Designing an antibody against a DUF2513 domain protein

An aspartate in an acidic loop sat at the centre of this site, with both antibody chains gathered around it. The target was a DUF2513 domain-containing protein from Gammaproteobacteria, and the binder was an antibody Fv.

Here was the target: MRIDYEFIEQILEVFLNSDSPIVNWQNFDDLDSDKFVFHMEIMADKNLVVGINITGDLCLRNFSKGYPDGYNIILVDWRLTADGHDFAAALTKPDILLTIKDKFRKEGLSAVIDVSKKIASKQVLKLLDE

And here was the starting design: VH: QVQLVESGPGRVKPSQTLSLTCTVSGDSSSSSQYRWNWIRQPAGKELEWIGRILNETRQRYNPSLKSRVTISVDRSKNEFSLTLNSVTAADTAVYFCGRFDPSTREDYWGQGTLVTVSS VL: AIQMTQSPSTLSASVGDRVTITCRASQDVFFKLAWYQQKPGKAPKLLIYDASILQSGVPTRFSGSGSGTEFTLTISSLQPDDFASYYCQQFNNGRTFGRGTKVEIK

The two are predicted to dock like this:
């Protein structure tokens, strides 16, 4: 499965538009479960999202002997990290998302984070010129 | 208690735009978790999900209708709307609005409104 | 798009019968399946959510099972109020209804 940056943007929008500082499985009930788990785990690998628990683990996978289906449906609370919020603020801008989809679709998540933040930073600097 | 009511014209001419509004009464409807759905059913046929909106900004549409459909919500008015462009006779159906809360599993549907597409 | 194949399309049964309706998804939908009941001229009513969770106010003779691609709705002892059409709906990627099963009096 390849990283789908439009799908990452959808996940980030759920966090940004939540009335709560925490988000759980219920907030993503209508997203594809395989895509959701894949993208949450890849974002966690970059410290963009963490579980609200002692280890910071997302607890997305059920490895208990009583649950052979592979995904955890128990309510587990998540939040964006500060880095996650910075990336979300950039990628959820339509022009930045379009640029990523058009020119950086095959790039790794580190490169996409950096490019998105750089474009957003240039836009902020233009506001300071006034 | 909670009631959803569809409103709009019962007849639309081919190639025109179908516009419907759903009004919610009987509670305060400000939750960010509500899925605001439109569903239709042609006479004697199966249900077809048209799409849903969440938080005024997160639309999702049936791929077969996506090019013609717009759904919007005004949470301050407890209203949400459906616009379907370039209608044909195949769009003749009963149209239902729905509000679903995934956290409580509360599921409310309107009574449905028949829309006929004819000359 | 995820296709839902529902069987049988029509089922004739008597009061007291055990009724079983199946639904197959064209790809894995995990537990993200709902069952609806619809009577003529009425809106659908949600019976079961997340494949097996019974909605409040729904009689315990209704049950759902399955995960992944194959799901079953069971009515353990059919009652007069249960003659209706039944629809499955996946919600893992968009929402797709099955074509329905009409349960008729024998």
């Amino acid at each position: 499965m390849r990283i789908d940056y439009e799908f990452i943007e959808q996940i980030l929008e759920v966090f940004l538009n939540s009335d709560s500082p925490i988000v759980n499985w219920q907030n993503f009930d209508d997203l594809d479960s395989d895509k959701f788990v894949f993208h949450m785990e890849i974002m966690a690998d970059k410290n963009l999202v963490v579980g609200i628990n002692i280890t910071g683990d997302l607890c997305l996978r059920n490895f208990s002997k009583g649950y052979p289906d592979g995904y955890n449906i128990i309510l587990v609370d998540w939040r964006l990290t500060a880095d996650g919020h910075d990336f979300a603020a950039a990628l959820t801008k339509p022009d930045i998302l379009l640029t990523i989809k058009d020119k950086f679709r095959k790039e790794g998540l580190s490169a996409v984070i950096d490019v998105s933040k750089k474009i957003a930073s240039k836009q902020v600097l233009k506001l300071l010129d006034e | 208690q909670v009631q959803l009511v569809e409103s709009g014209p019962g007849r639309v001419k081919p190639s025109q735009t179908l516009s419907l509004t759903c009004t919610v009464s009987g509670d305060s409807s400000s939750s960010s978790q509500y899925r605001w759905n439109w569903i239709r059913q042609p006479a004697g046929k199966e249900l077809e999900w048209i799409g849903r909106i969440l938080n005024e900004t997160r639309q999702r549409y049936n791929p077969s209708l996506k090019s013609r459909v717009t759904i919007s919500v005004d949470r301050s008015k407890n209203e949400f709307s459906l616009t379907l462009n370039s209608v044909t006779a195949a769009d003749t159906a009963v149209y239902f609005c729905g509000r679903f809360d995934p956290s409580t599993r509360e599921d409310y549907w309107g009574q449905g409104t028949l829309v006929t597409v004819s000359s | 798009a995820i296709q839902m194949t529902q069987s049988p399309s029509t089922l004739s049964a008597s009061v007291g019968d055990r009724v079983t309706i199946t639904c197959r998804a064209s790809q894995d939908v995990f537990f993200k399946l709902a069952w609806y009941q619809q009577k003529p001229g009425k809106a659908p009513k949600l019976l079961i959510y997340d494949a097996s969770i019974l909605q409040s106010g729904v009689p315990t003779r209704f049950s759902g099972s399955g995960s992944g691609t194959e799901f079953t709705l069971t009515i353990s002892s059919l009652q007069p109020d249960d003659f209706a059409s039944y629809y499955c709906q996946q919600f893992n990627n968009g929402r797709t209804f099955g074509r329905g099963t009409k349960v008729e009096i024998k």

Every structure and every effect on binding came from computational prediction, and none was measured. I'll mark binder residues H: for heavy and L: for light, numbered sequentially along each chain, and leave target residues bare. Our aspartate was D29. Each candidate was built on, and compared with, the best design so far, which I'll call the baseline.

1. We began with K to Y at position L:32, in CDR-L1. The lysine hydrogen-bonded to S33 and the backbones of D29 and L31. The computed verdict was probably a worse binder, so lysine stayed. The candidate could not be placed reliably, but a rigid ring presumably could not replace a flexible amine among those oxygens.

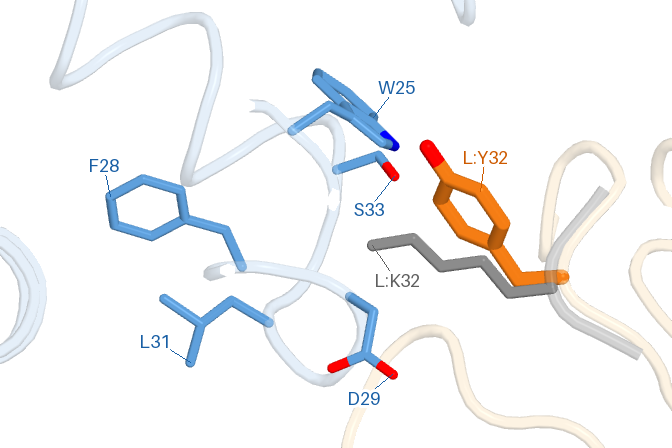
K to Y at L:32, overlaid on the earlier pose near W25, F28, D29, L31 and S33, with the old side chain gray, the new orange and target residues blue. Each close-up shows one of several predicted models, with close polar atoms joined by dashes; the text follows the consensus of the predictions, so the two can differ.

2. Next came D to H at position H:101, in CDR-H3, where the aspartate had no consistent target contact. The binder bearing histidine was predicted to stick better, and became the baseline. Histidine made no lasting contact either, so contacts did not explain the gain. Removing negative charge near an acidic target may have helped.

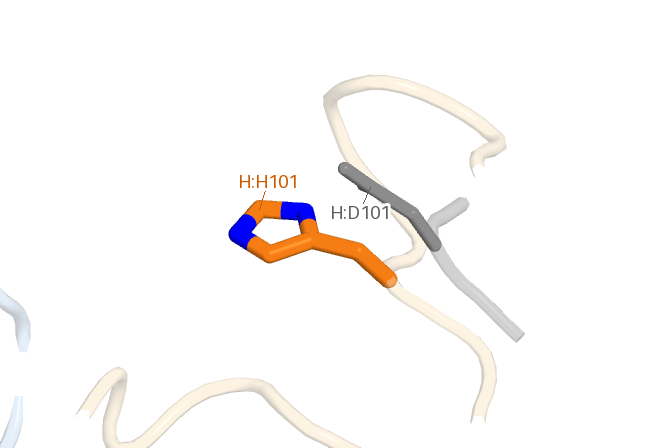
D to H at H:101, with no target residue close enough to draw.

3. F to M at position L:31 replaced a CDR-L1 ring lying against W25, F63 and I73. Introducing methionine kept the predicted affinity about level, and the baseline stood. Methionine touched only I73, while L:K32 gained a hydrogen bond to the F28 backbone. The ring's wider reach seemed dispensable.

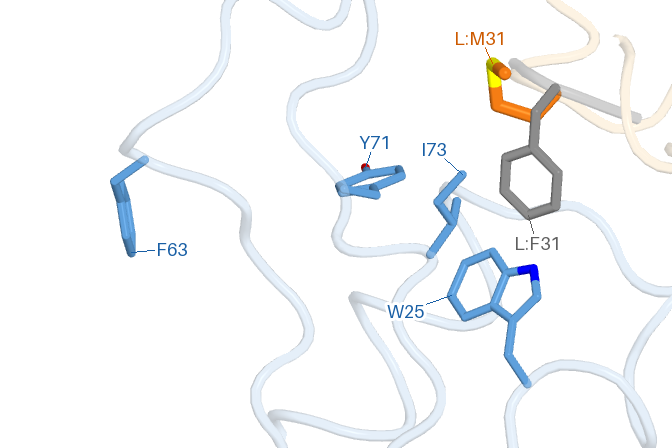
F to M at L:31, beside W25, F63, Y71 and I73.

4. In CDR-H1 came S to N at position H:32. The serine hydrogen-bonded to D19 and the N17 backbone. This was modelled as probably a neutral change, and was not kept. Asparagine retained the N17 bond and rested against that residue but lost D19, perhaps an even trade. Meanwhile, L:K32 exchanged the D29 backbone for that of F28.

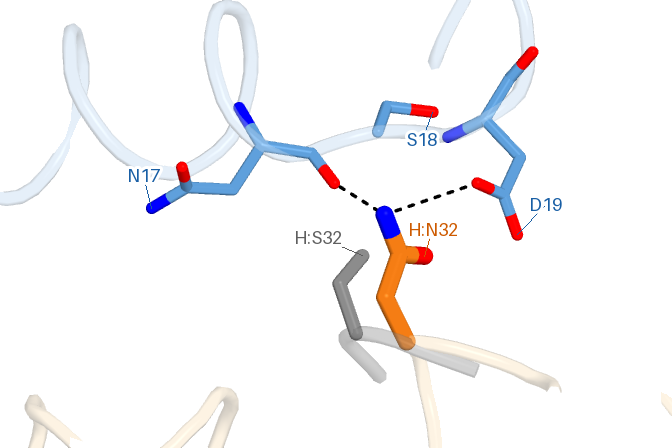
S to N at H:32, beside N17, S18 and D19.

5. Next door, S to L at position H:31 replaced a serine that hydrogen-bonded to D19. The binder bearing leucine was expected to stick less well than the baseline, and was dropped. No dependable pose emerged. A bulky hydrocarbon plausibly made a poorer neighbour for a carboxylate than a small hydroxyl had.

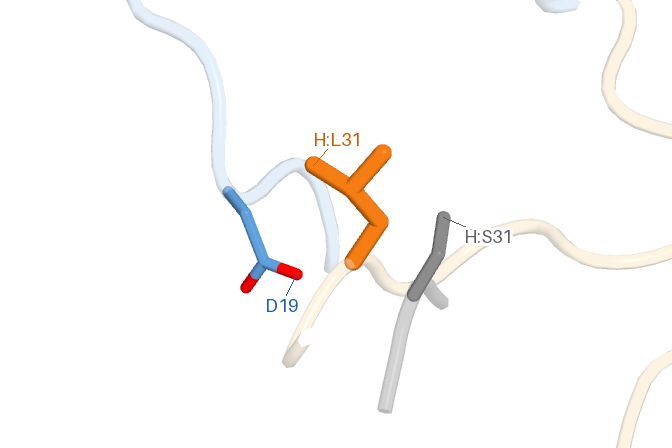
S to L at H:31, beside D19.

6. R to F at position L:95 changed a CDR-L3 arginine that formed a salt bridge with D29. Introducing phenylalanine lowered the predicted affinity sharply, so arginine remained. The binding geometry was uncertain, but the likely cost was taking a positive partner from an aspartate in the middle of the interface.

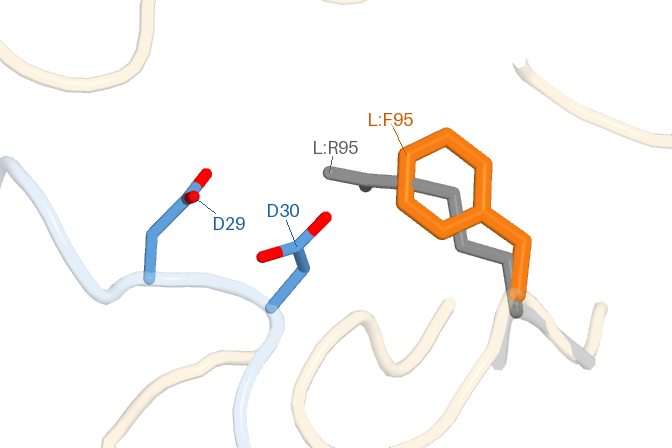
R to F at L:95, overlaid on the earlier pose near D29 and D30.

7. This candidate combined R to Y at position H:60, in CDR-H2, with R to G at position H:105, in CDR-H3. H:R60 hydrogen-bonded to the D30 backbone, while H:R105 only grazed Q26. The prediction was probably a worse binder, and neither change survived. There was no trustworthy pose to inspect. Losing positive charge may have hurt, but neither change could be blamed separately.

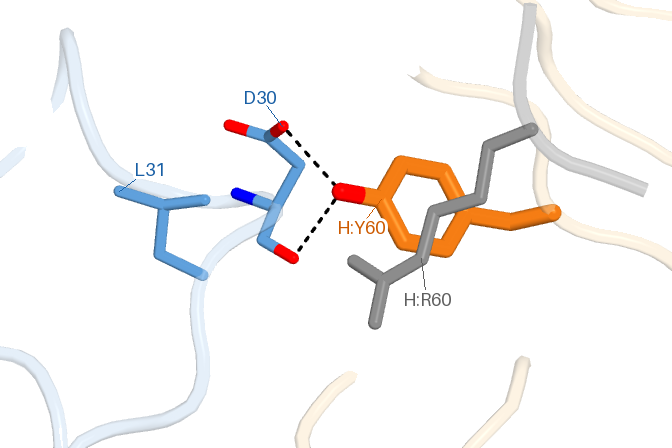
R to Y at H:60, beside D30 and L31.

8. Then came N to L at position L:92, in CDR-L3. The asparagine hydrogen-bonded to D32 and S33, reaching both their side chains and their backbones. The binder bearing leucine was predicted to stick far worse, and the baseline held. Its placement was unresolved. Leucine's side chain cannot hydrogen-bond, so it probably disrupted this polar network.

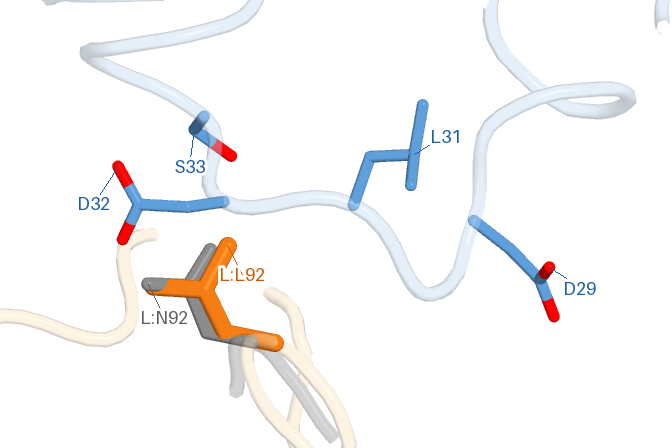
N to L at L:92, overlaid on the earlier pose near D29, L31, D32 and S33.

9. F to Y at position L:30 added a hydroxyl to a CDR-L1 ring resting against S33, D34, S64 and Y71. Introducing tyrosine left the computed affinity about the same, so phenylalanine stayed. The new ring hydrogen-bonded to D34 and touched K65 instead of Y71. That bond may merely have repaid the cost of displacing water.

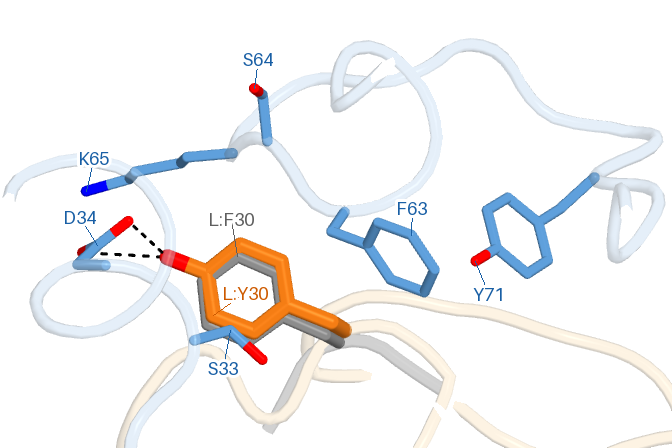
F to Y at L:30, beside S33, D34, F63, S64, K65 and Y71.

10. K to M at position L:32 revisited the lysine bonded to S33 and the D29 and L31 backbones. The computed call was probably a much worse binder, and it was discarded. No reliable pose was found. Methionine roughly matches lysine's shape but, like tyrosine, lacks its charged amine, which suggested that the amine was what mattered.

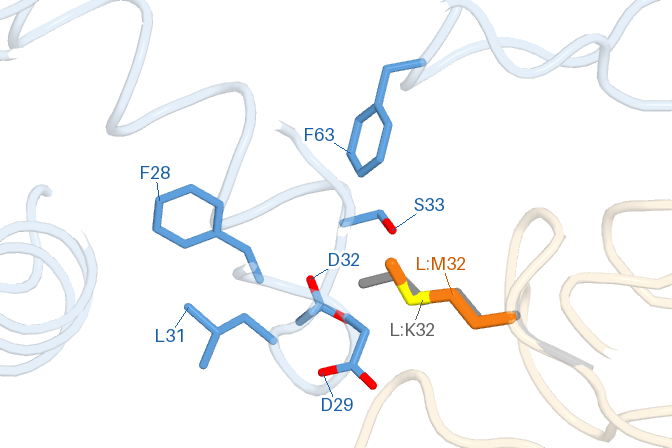
K to M at L:32, overlaid on the earlier pose near F28, D29, L31, D32, S33 and F63.

11. Here Q to E at position H:33, in CDR-H1, accompanied F to I at position L:31. The glutamine hydrogen-bonded to N27, and the phenylalanine lay against W25, F63 and I73. The binder bearing both changes was predicted to stick better, and became the baseline. H:E33 kept the N27 bond, nestled against S18 and D19, and bonded to the D19 backbone despite their like charges. L:I31 let go of F63. Elsewhere, H:N55 gained a hydrogen bond to N17, and H:S103 to N27, while some contacts with D29 and D34 lapsed. A closer fit around N17 and N27 may have helped, though neither change was tested alone.

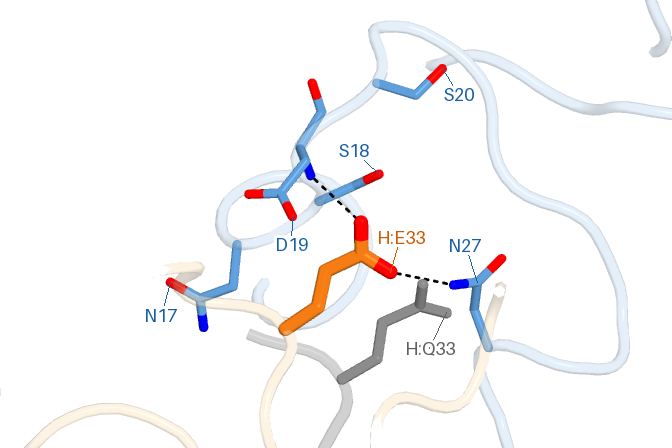
Q to E at H:33, beside N17, S18, D19, S20 and N27.

12. S to N at position H:32 then returned, with the serine now touching N17 and bonding to its backbone. Introducing asparagine raised the predicted affinity, giving a new baseline. It stayed against N17 and bonded to D19 through its own backbone, while H:R60 and L:G94 gained contacts with D30. A previously neutral change had paid off, perhaps because neighbouring H:E33 had altered how the loop sat.

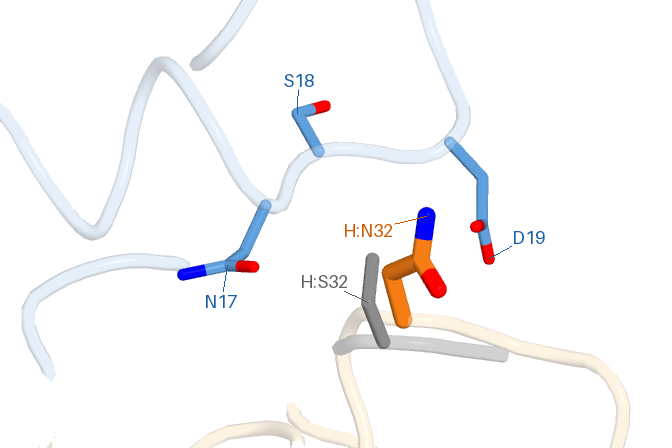
S to N at H:32, with N17, S18 and D19 drawn.

13. S to T at position H:31 added a methyl group to the serine bonded to D19. The modelled verdict was probably a worse binder, so serine remained. Threonine kept that bond, but H:N32 traded its D19 bond for one to N17, and the newly gained D30 contacts vanished. Taken with leucine, this suggested little tolerance for extra bulk here.

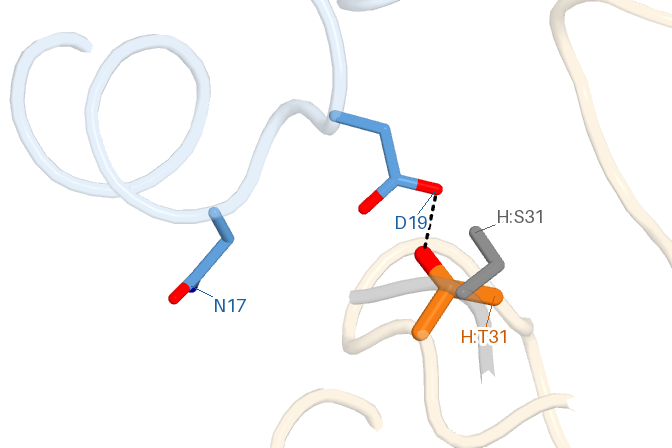
S to T at H:31, beside N17 and D19.

14. E to S at position H:56 replaced a CDR-H2 glutamate with no persistent target contact. The binder bearing serine was expected to stick better than the baseline, and the change was kept. Serine had no steady partner either, although H:R60 now touched L31 and L:N93 touched D32. Direct contacts offered no explanation, but weaker repulsion from the acidic target was plausible.

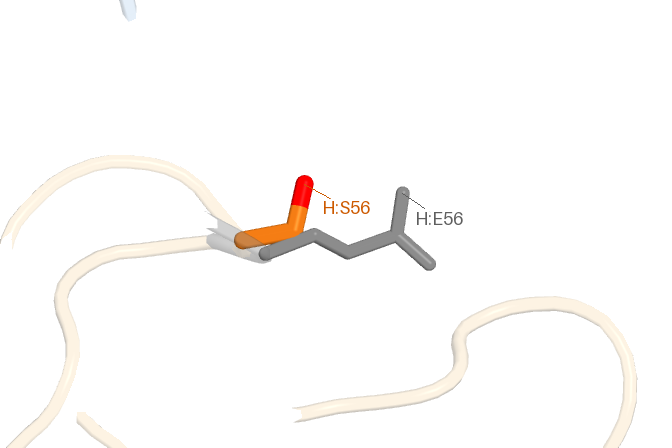
E to S at H:56, with no target residue near enough to show.

That candidate was the best overall, with a confidently modelled interface and predicted binding far better than at the start. It carried H:N32, H:E33, H:S56, H:H101 and L:I31.

Its sequence was: VH: QVQLVESGPGRVKPSQTLSLTCTVSGDSSSSNEYRWNWIRQPAGKELEWIGRILNSTRQRYNPSLKSRVTISVDRSKNEFSLTLNSVTAADTAVYFCGRFHPSTREDYWGQGTLVTVSS VL: AIQMTQSPSTLSASVGDRVTITCRASQDVFIKLAWYQQKPGKAPKLLIYDASILQSGVPTRFSGSGSGTEFTLTISSLQPDDFASYYCQQFNNGRTFGRGTKVEIK

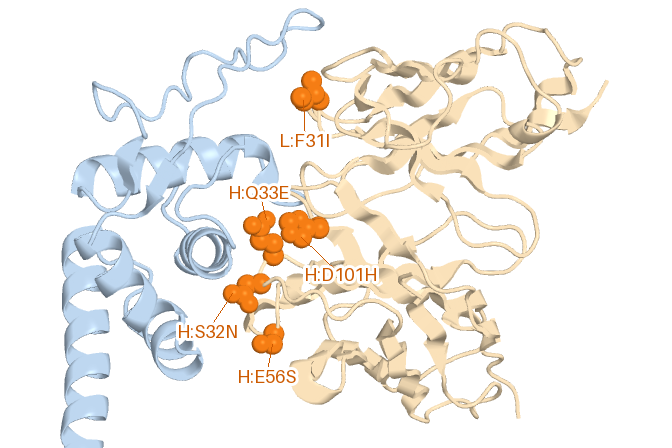
The whole final complex, with the target pale blue, the binder pale orange and side chains that differ from the start as orange spheres.

So what did this target want? The predictions favored positive charges and hydrogen-bond donors along D29 to S33: arginine at L:95, lysine at L:32 and asparagine at L:92. H:R35, H:R52 and H:R60 also formed salt bridges there in the final model, though none was tested alone. Around N17 to D19, they favored a small serine at H:31 and, in the later background, asparagine at H:32. The packing positions were more forgiving, accepting phenylalanine or tyrosine at L:30 and several hydrophobic side chains at L:31.

The predictions also favored removing acids that had no target partner, at H:56 and H:101, while tolerating a well-connected glutamate at H:33. What they argued against was extra bulk at H:31 and, above all, hydrophobic or aromatic replacements for the polar side chains holding the acidic loop.